# Mutating an antibody Fv against a glutaredoxin domain

The antibody covers a helix and its neighbouring loops and strands on a eukaryotic glutaredoxin domain-containing protein, a surface that mixes hydrophobic side chains, basic residues and exposed backbone. All structures and outcomes here come from computation, not measurement.

Target: MPAVNPAKELVKENKAIIFSATYCPYCRKAKDVLKSTGAKFKIVEVDVEKKGNELRKGLYSLTGRTSVPAVFVHGKFIGGCNDGPGVVPLQKKGKLVPLLKEAGAL

Starting Fv: VH: EVQLVESGGGLVQPGGSLRLSCAASGFTFNVIGENWVRQAPGKGLEWVSYILVNFGTTYYADSVKGRFTISRDNAKNSLYLQMNSLRAEDTAVYYCARREVEEDEDDDLIVKDYWGQGTLVTVSS VL: DIVMTQSPLSLPVTPGEPASISCRSSQSLLGFNGNADLDWYLQKPGQSPQLLIYLVSDRASGVPDRFSGSGSGTDFTLKISRVEAEDVGVYYCMQTSHGITFGQGTRLEIK

Co-folded model of the target and the binder:
Amino acid sequence: MPAVNPAKELVKENKAIIFSATYCPYCRKAKDVLKSTGAKFKIVEVDVEKKGNELRKGLYSLTGRTSVPAVFVHGKFIGGCNDGPGVVPLQKKGKLVPLLKEAGAL
Amino acid sequence: EVQLVESGGGLVQPGGSLRLSCAASGFTFNVIGENWVRQAPGKGLEWVSYILVNFGTTYYADSVKGRFTISRDNAKNSLYLQMNSLRAEDTAVYYCARREVEEDEDDDLIVKDYWGQGTLVTVSS
Amino acid sequence: DIVMTQSPLSLPVTPGEPASISCRSSQSLLGFNGNADLDWYLQKPGQSPQLLIYLVSDRASGVPDRFSGSGSGTDFTLKISRVEAEDVGVYYCMQTSHGITFGQGTRLEIK
């Protein structure tokens, strides 16, 4: 089998997913925002995963960045915590829950 | 090989508008993102705006938020920068830049970065 | 926003000798195993910028192996093992971890 981008597969397999690092305060905030919606989402902690470096390179090929948090909903990159646009601004504007519902994560 | 060509620069009064274009030609791999970067005369590089091509996500430097809009026409393989409410400090050569990423047989990244020649924007009374 | 500070701002070099350029970020660029979103560019006189190094240490296609990058956290370095006349220009670091920010540039000149 040809090698597959593991981040791309995880994004395809999950209605909502966050790539995170356990030590990162912005990641904790983004996870808290997602939890507050009641959505079901996958958490991938890249700093403790066996293939963490492959996951970060996979994120680079998807987004041009290796930084976390990186949040995907229905296969679409919606940013991190506070940028791209990010889950905090999206929730503040009332746009996060509709995205999660459209994806079936709520 | 990809070639990027900027156009649309010129002389404009403060408060005016310009629309910059960046046409891409050549064989294209996986385009990750495209930037506008500016360089004021005799100064260093300053990032202006970025679009994440596959997702349509846009980012702006604080100095241009609310005044500039980045967009892309995928059918024409072209990048745009709509510049409104122009100020003297916006005077610069504006470059478009594109990053393409591919994986080789061993899943190693192959990163290619393309820049245009730049187009001069002068904002002056 | 993250501020990127380069040192030195002017770097005169004798051909054949090594050169080193420092880039410091105002905040950690949150990487592990040396993988941070930190790139290096060269702008030769009269030319558009060109990518030299991405992800701290990976050379872009076609870049000679005399160029190398290293660093982590807030401190990053570009090294040229043997400077050649064609290396003249302004070197910029750029971070993409939080927004996008260039350093102010280091002008490399032959003395």

Antibody residues are marked VH or VL and numbered sequentially along each chain; unmarked residues belong to the target. Each candidate is built on and compared with the baseline, the best design so far.

## VH p.Ile32Leu/p.Gly33Met

Does VH p.Ile32Leu/p.Gly33Met enhance binding?

Prediction: Yes, greatly, and it becomes the baseline. VH Ile32 rests against Thr63, whereas leucine, branching farther from the backbone, spans Leu62, Thr63 and Gly64. VH Phe55 gains Leu62 and Gly75, and VH Tyr50 hydrogen-bonds to the Gly84 backbone. VH position 33 has no lasting contact before or after, though methionine might shape the loop. Broader packing plausibly helps, but neither mutation is isolated.

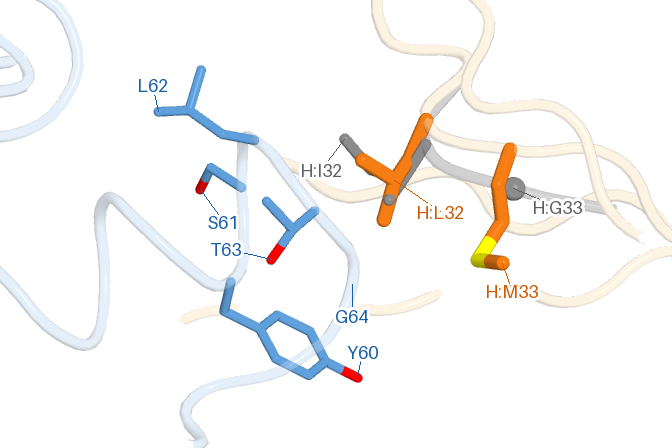
VH p.Ile32Leu/p.Gly33Met near Leu62, Thr63 and Gly64, with old side chains gray, new ones orange and target residues blue. These views use one predicted model apiece and draw its polar contacts as dashes; some don't hold up in repeat predictions, and the text doesn't count them.

## VH p.Tyr59Asn/p.Glu103Leu and VL p.His98Trp

Would VH p.Tyr59Asn/p.Glu103Leu with VL p.His98Trp tighten or loosen the grip?

Prediction: Loosen it sharply. VH Tyr59 lies against Asp83, Gly84 and Pro85, a loop the smaller asparagine only grazes. VH Leu103 adds packing on Asn5 and Lys57, and VL Trp98 meets Tyr26 as histidine does. Losing the broad tyrosine ring probably outweighs the gains.

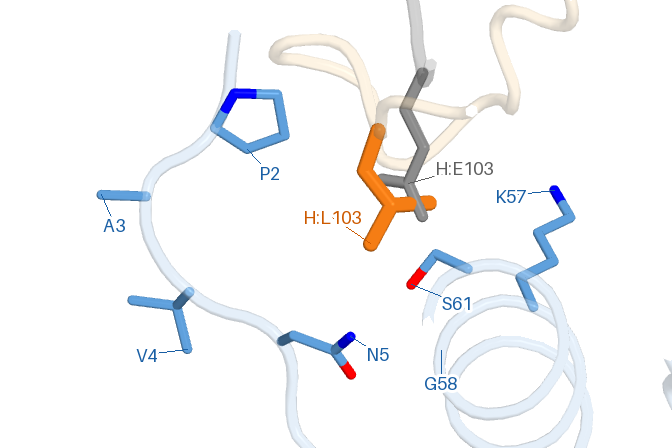
VH p.Glu103Leu near Asn5, Lys57 and Ser61.

## VH p.Glu103Gln and VL p.Asp37Leu

Is VH p.Glu103Gln with VL p.Asp37Leu bad news for binding?

Prediction: Yes, binding suffers badly. VL Asp37 hydrogen-bonds to the Thr66 side chain and the backbone of Thr66 and Ser67. Leucine lies against Tyr60, Arg65 and Thr66 but cannot form those bonds, and the antibody shifts. VH position 103 stays peripheral, making the lost aspartate the likelier cause.

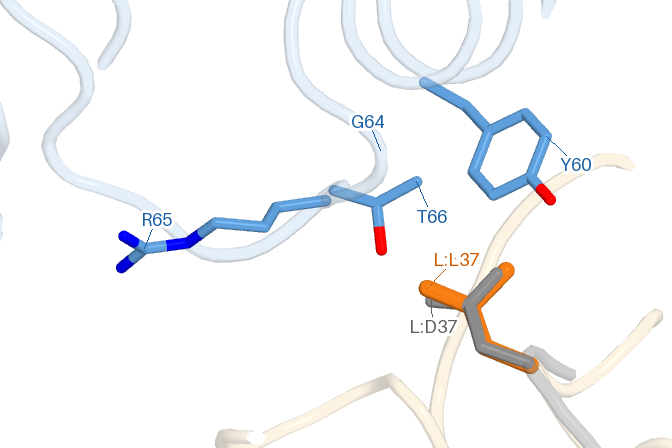
VL p.Asp37Leu near Tyr60, Arg65 and Thr66, with the old binder overlaid on the new pose.

## VH p.Leu32Ile/p.Tyr50Lys and VL p.His98Glu

Does VH p.Leu32Ile/p.Tyr50Lys with VL p.His98Glu enhance binding?

Prediction: No, it greatly reduces binding. Restoring VH Ile32 trades Leu62 and Gly64 for Ser61. VH Lys50 drops the tyrosine's bond to Gly84, although VH Tyr59 picks it up. VL Glu98 leaves Tyr26 and brushes the like-charged Asp83. Any of these changes could contribute.

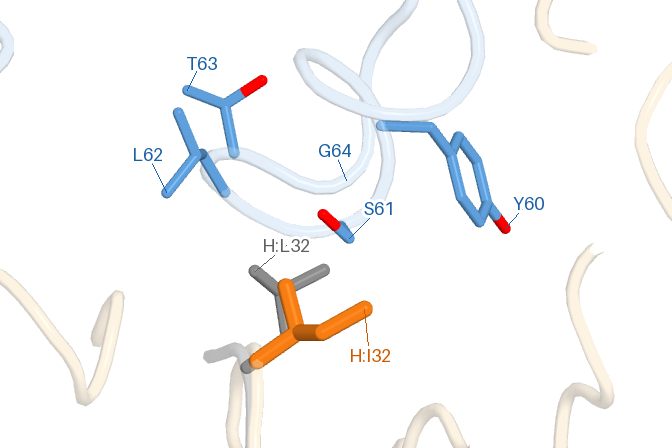
VH p.Leu32Ile beside Ser61, Leu62, Thr63 and Gly64.

## VH p.Asn30Thr/p.Phe55Leu and VL p.Ser97Asn

Would VH p.Asn30Thr/p.Phe55Leu with VL p.Ser97Asn tighten or loosen the grip?

Prediction: Loosen it considerably. VH Phe55 nestles among Leu62, Phe72, Gly75, Lys76 and Phe77, while leucine merely skims this patch, suggesting that hydrophobicity without the ring's reach is insufficient. VL Asn97 also loses serine's backbone hydrogen bond with Ser67. VH position 30 stays clear of the target.

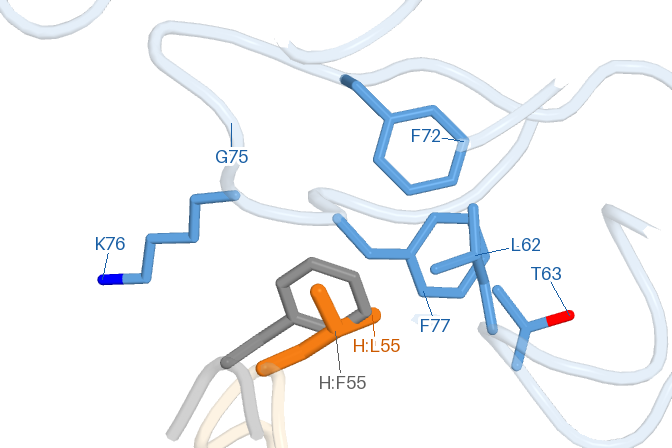
VH p.Phe55Leu near Leu62, Phe72 and Phe77.

## VH p.Asn54Arg/p.Thr57Asn/p.Asp107Gly

Is VH p.Asn54Arg/p.Thr57Asn/p.Asp107Gly bad news for binding?

Prediction: No, good news: binding rises, and this becomes the baseline. VH Arg54 reaches Leu62 where asparagine has no stable contact, despite approaching the positive Lys8. VH Asn57 gives up threonine's packing on Phe77 but keeps the bond to its backbone and adds one to Gly84, a bridging role that suits an amide. At VH position 107, a backbone hydrogen bond switches from Lys57 to Asn5, which VH Glu103 now also engages. VH Tyr59 takes over from VH Tyr50 in bonding to Gly84. The mutations share the credit.

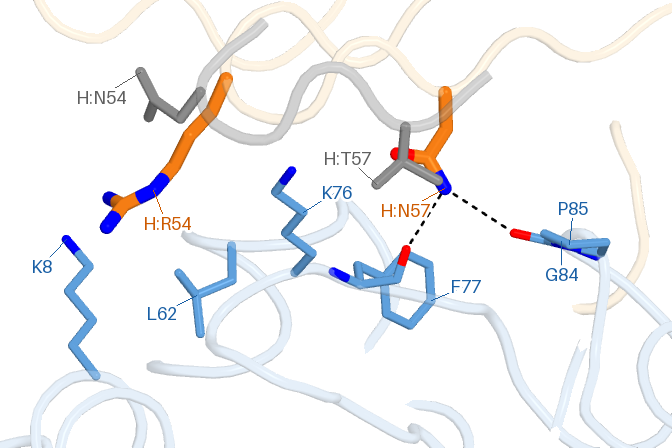
VH p.Asn54Arg/p.Thr57Asn near Lys8, Leu62, Phe77 and Gly84.

## VH p.Leu32Met/p.Phe55Glu/p.Leu109Phe

Does VH p.Leu32Met/p.Phe55Glu/p.Leu109Phe enhance binding?

Prediction: No, binding falls steeply. The antibody docks differently: VH Met32 lies on Tyr23, Cys24 and Pro25, VH Glu55 forms a salt bridge with Arg28, and VH Phe109 meets Pro25, Tyr26 and Lys29. The former packing around Leu62, Phe77 and Tyr60 is gone from these positions, perhaps because a carboxylate suits the hydrophobic patch poorly.

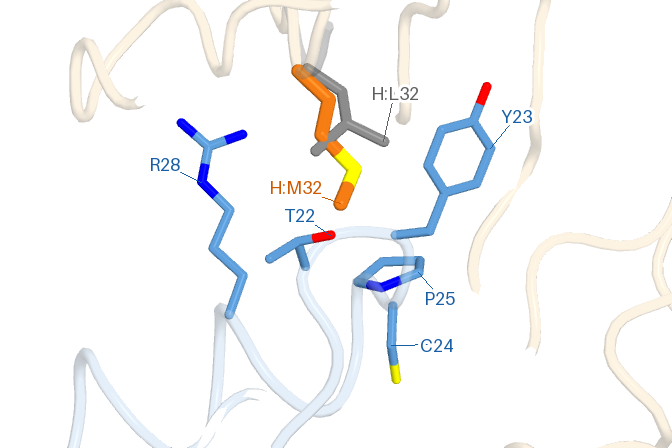
VH p.Leu32Met near Tyr23, Cys24 and Pro25, with the old binder overlaid on the new pose.

## VH p.Glu103Gly/p.Leu109Thr and VL p.His98Tyr

Would VH p.Glu103Gly/p.Leu109Thr with VL p.His98Tyr tighten or loosen the grip?

Prediction: Loosen it. Glycine removes VH Glu103's hydrogen bonds to Asn5 and Ser61. Threonine, shorter and more polar, gives up VH Leu109's packing on Lys57 and Tyr60. VL His98 bonds to Asp83 in this baseline, but tyrosine finds no lasting partner. The cost may be spread across all three.

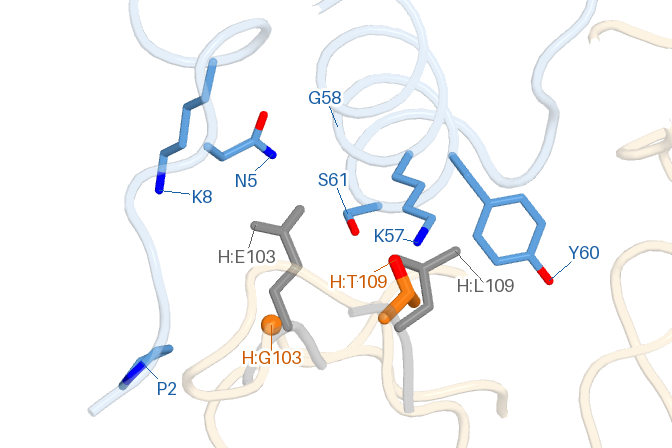
VH p.Glu103Gly/p.Leu109Thr near Asn5, Lys57, Tyr60 and Ser61.

## VH p.Leu32Phe/p.Gly107Thr and VL p.Gln27Val

Is VH p.Leu32Phe/p.Gly107Thr with VL p.Gln27Val bad news for binding?

Prediction: Yes, very. VH Phe32 keeps leucine's partners and adds Ser61, but VH Arg54 loses Leu62 and VH Tyr59 loses its bond to Gly84. VH Thr107 exchanges glycine's bond with Asn5 for packing on Ala3, while VL position 27 stays outside the interface. Extra bulk may unsettle neighbouring contacts.

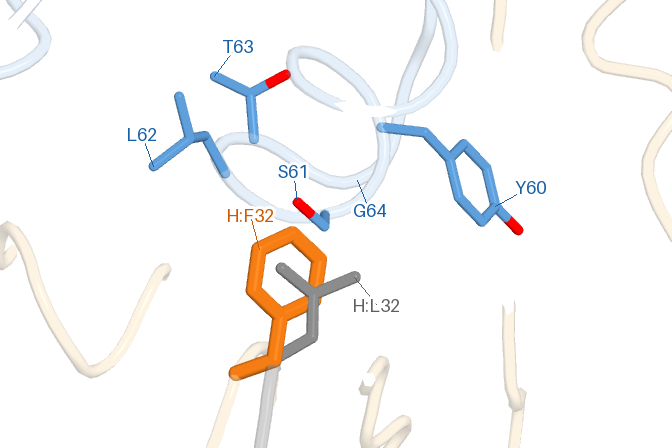
VH p.Leu32Phe beside Ser61, Leu62, Thr63 and Gly64.

## VH p.Arg54Tyr/p.Gly107Gln and VL p.His98Lys

Does VH p.Arg54Tyr/p.Gly107Gln with VL p.His98Lys enhance binding?

Prediction: No, it reduces binding. VH Tyr54 removes the charge near Lys8 but also the contact with Leu62. VH Gln107 bonds to the Val4 backbone and touches Glu54, while the Asn5 bonds from VH Gly107 and VH Glu103 disappear. VL Lys98 hardly reaches Asp83 despite its opposite charge, so histidine's geometry may matter more.

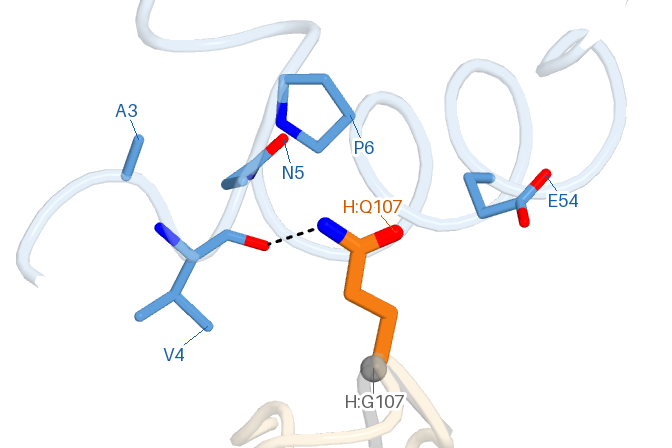
VH p.Gly107Gln near Val4, Asn5 and Glu54.

## VH p.Leu52Phe/p.Phe55Tyr and VL p.Asn33Ile

Would VH p.Leu52Phe/p.Phe55Tyr with VL p.Asn33Ile tighten or loosen the grip?

Prediction: Loosen it greatly. VH Phe52 retains leucine's partners, Thr63 and Phe77. VH Tyr55 gains a bond to the Leu62 backbone but loses Phe72. VL Ile33 swaps a glancing contact with Asn53 for packing on Gly52 and a backbone bond with Arg56. Crowding near Leu62, which VH Arg54 leaves, is possible, but the contacts do not explain so large a drop.

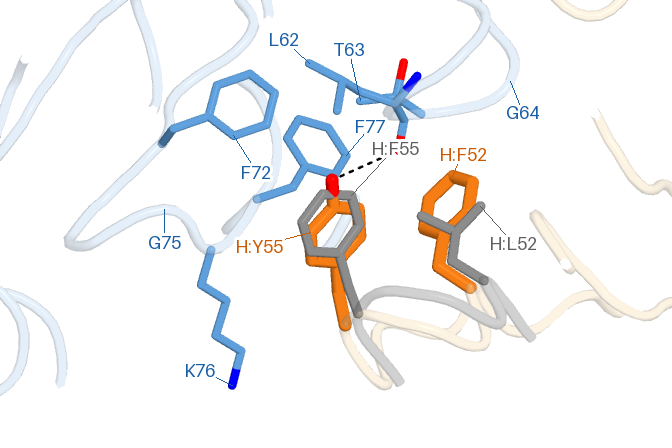
VH p.Leu52Phe/p.Phe55Tyr near Leu62, Thr63, Phe72 and Phe77.

## VH p.Arg99Lys and VL p.Thr96Met

Is VH p.Arg99Lys with VL p.Thr96Met bad news for binding?

Prediction: No, it is roughly neutral, so the baseline stays. VH Lys99 preserves arginine's hydrogen bond to Tyr60, suggesting that either long donor serves. VL Met96 settles against Arg65, which threonine only brushes, without evident net benefit.

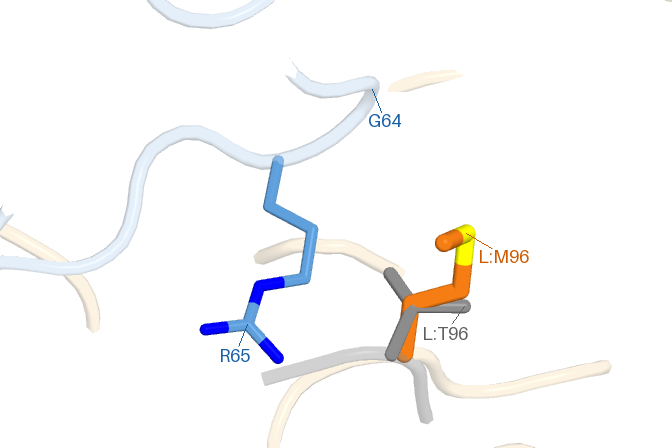
VL p.Thr96Met beside Gly64 and Arg65.

## VL p.Leu30Ala/p.Gly31Gln/p.Ser97Asn

Does VL p.Leu30Ala/p.Gly31Gln/p.Ser97Asn enhance binding?

Prediction: No, binding is essentially unaltered. VL position 30 stays off the target and VL position 31 still just grazes Tyr23. VL Asn97 loses serine's backbone bond, here with Arg65, while VL Phe32 gains Tyr26. This tolerance hints that VH p.Phe55Leu drove the earlier loss involving VL Asn97, although the baselines differ.

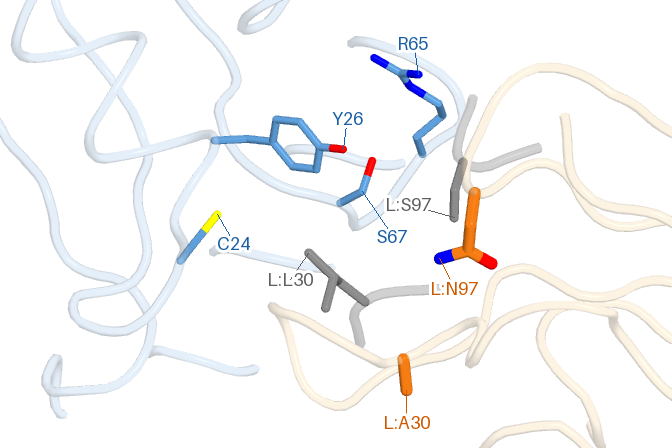
VL p.Leu30Ala/p.Ser97Asn with Tyr26, Arg65 and Ser67.

## VH p.Val101Leu and VL p.Phe32Pro/p.Ser97Arg

Would VH p.Val101Leu with VL p.Phe32Pro/p.Ser97Arg tighten or loosen the grip?

Prediction: Loosen it. VH Leu101 keeps valine's contact with Ser61 but loses Tyr60. VL Pro32 meets Val46 and Val68 instead of phenylalanine's Asp47 and Arg56, and VL Arg97 loses the backbone bond with Arg65. VH Glu103 also releases Asn5. Poorer coverage of the helix bearing Arg56 and Tyr60 may be responsible.

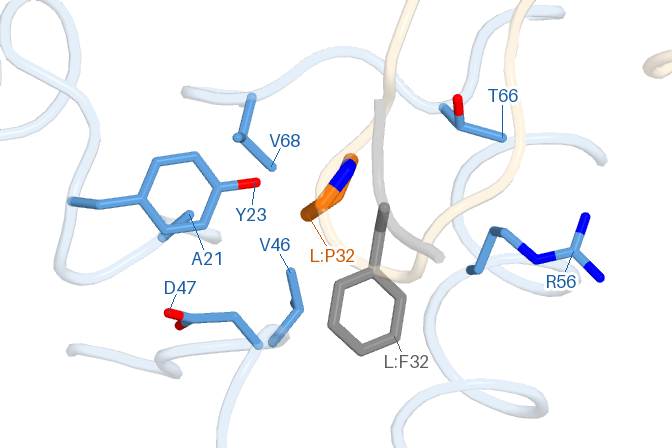
VL p.Phe32Pro near Val46, Asp47, Arg56 and Val68.

## VH p.Glu100Asp and VL p.Thr96Met

Is VH p.Glu100Asp with VL p.Thr96Met bad news for binding?

Prediction: No, it makes little difference, and the baseline stays. Neither acid at VH position 100 holds the target, and VL Met96, like threonine, only skims Gly64 and Arg65. Both positions appear peripheral.

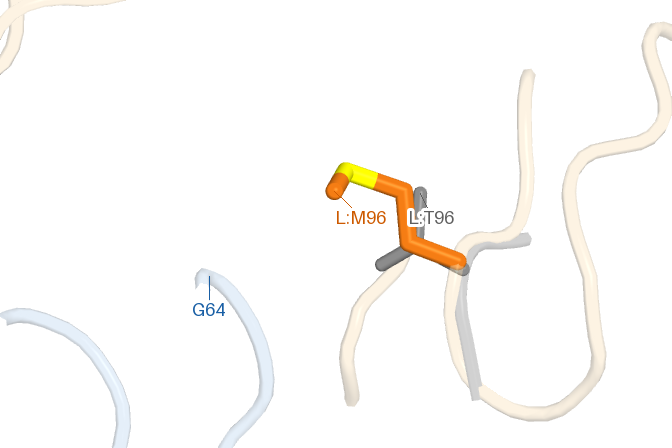
VL p.Thr96Met beside Gly64.

## The best design

The best design carries VH p.Ile32Leu/p.Gly33Met/p.Asn54Arg/p.Thr57Asn/p.Asp107Gly, with VL unchanged. Its interface is modelled confidently, and it is predicted to bind far better than the starting Fv.

Final Fv: VH: EVQLVESGGGLVQPGGSLRLSCAASGFTFNVLMENWVRQAPGKGLEWVSYILVRFGNTYYADSVKGRFTISRDNAKNSLYLQMNSLRAEDTAVYYCARREVEEDEDGDLIVKDYWGQGTLVTVSS VL: DIVMTQSPLSLPVTPGEPASISCRSSQSLLGFNGNADLDWYLQKPGQSPQLLIYLVSDRASGVPDRFSGSGSGTDFTLKISRVEAEDVGVYYCMQTSHGITFGQGTRLEIK

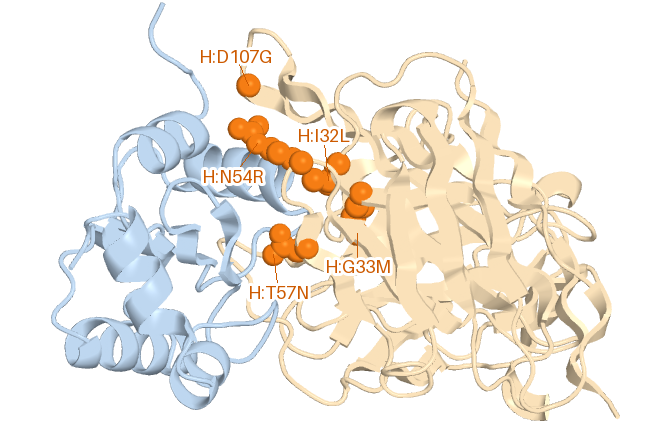
The final complex, with the target pale blue, the binder pale orange and side chains that differ from the start as orange spheres.

## What this target wants

Because mutations come in groups, preferences at single positions are inferences. The predictions favor closely fitted hydrophobic side chains around Leu62, Thr63 and Phe77: leucine at VH positions 32 and 52, and phenylalanine at VH position 55. Along the helix, they favor VH Val101 and VH Leu109 against Tyr60, a long hydrogen-bond donor at VH position 99, and VL Phe32 against Arg56.

Around this core, they favor polar groups matched to the target's loops: VL Asp37 at Thr66 and Ser67, VH Asn57 and the VH Tyr59 ring at Gly84, VL His98 at Asp83, and VH Glu103 with VH Gly107 at Asn5. VH Arg54 is accommodated beside Leu62 despite Lys8.

They disfavor resizing the core side chains, placing charge at VH position 55, shrinking VH Tyr59, or making VL Asp37 hydrophobic. Peripheral sites such as VL positions 30, 31 and 96 and VH position 100 tolerate the changes tried but offer no predicted gain.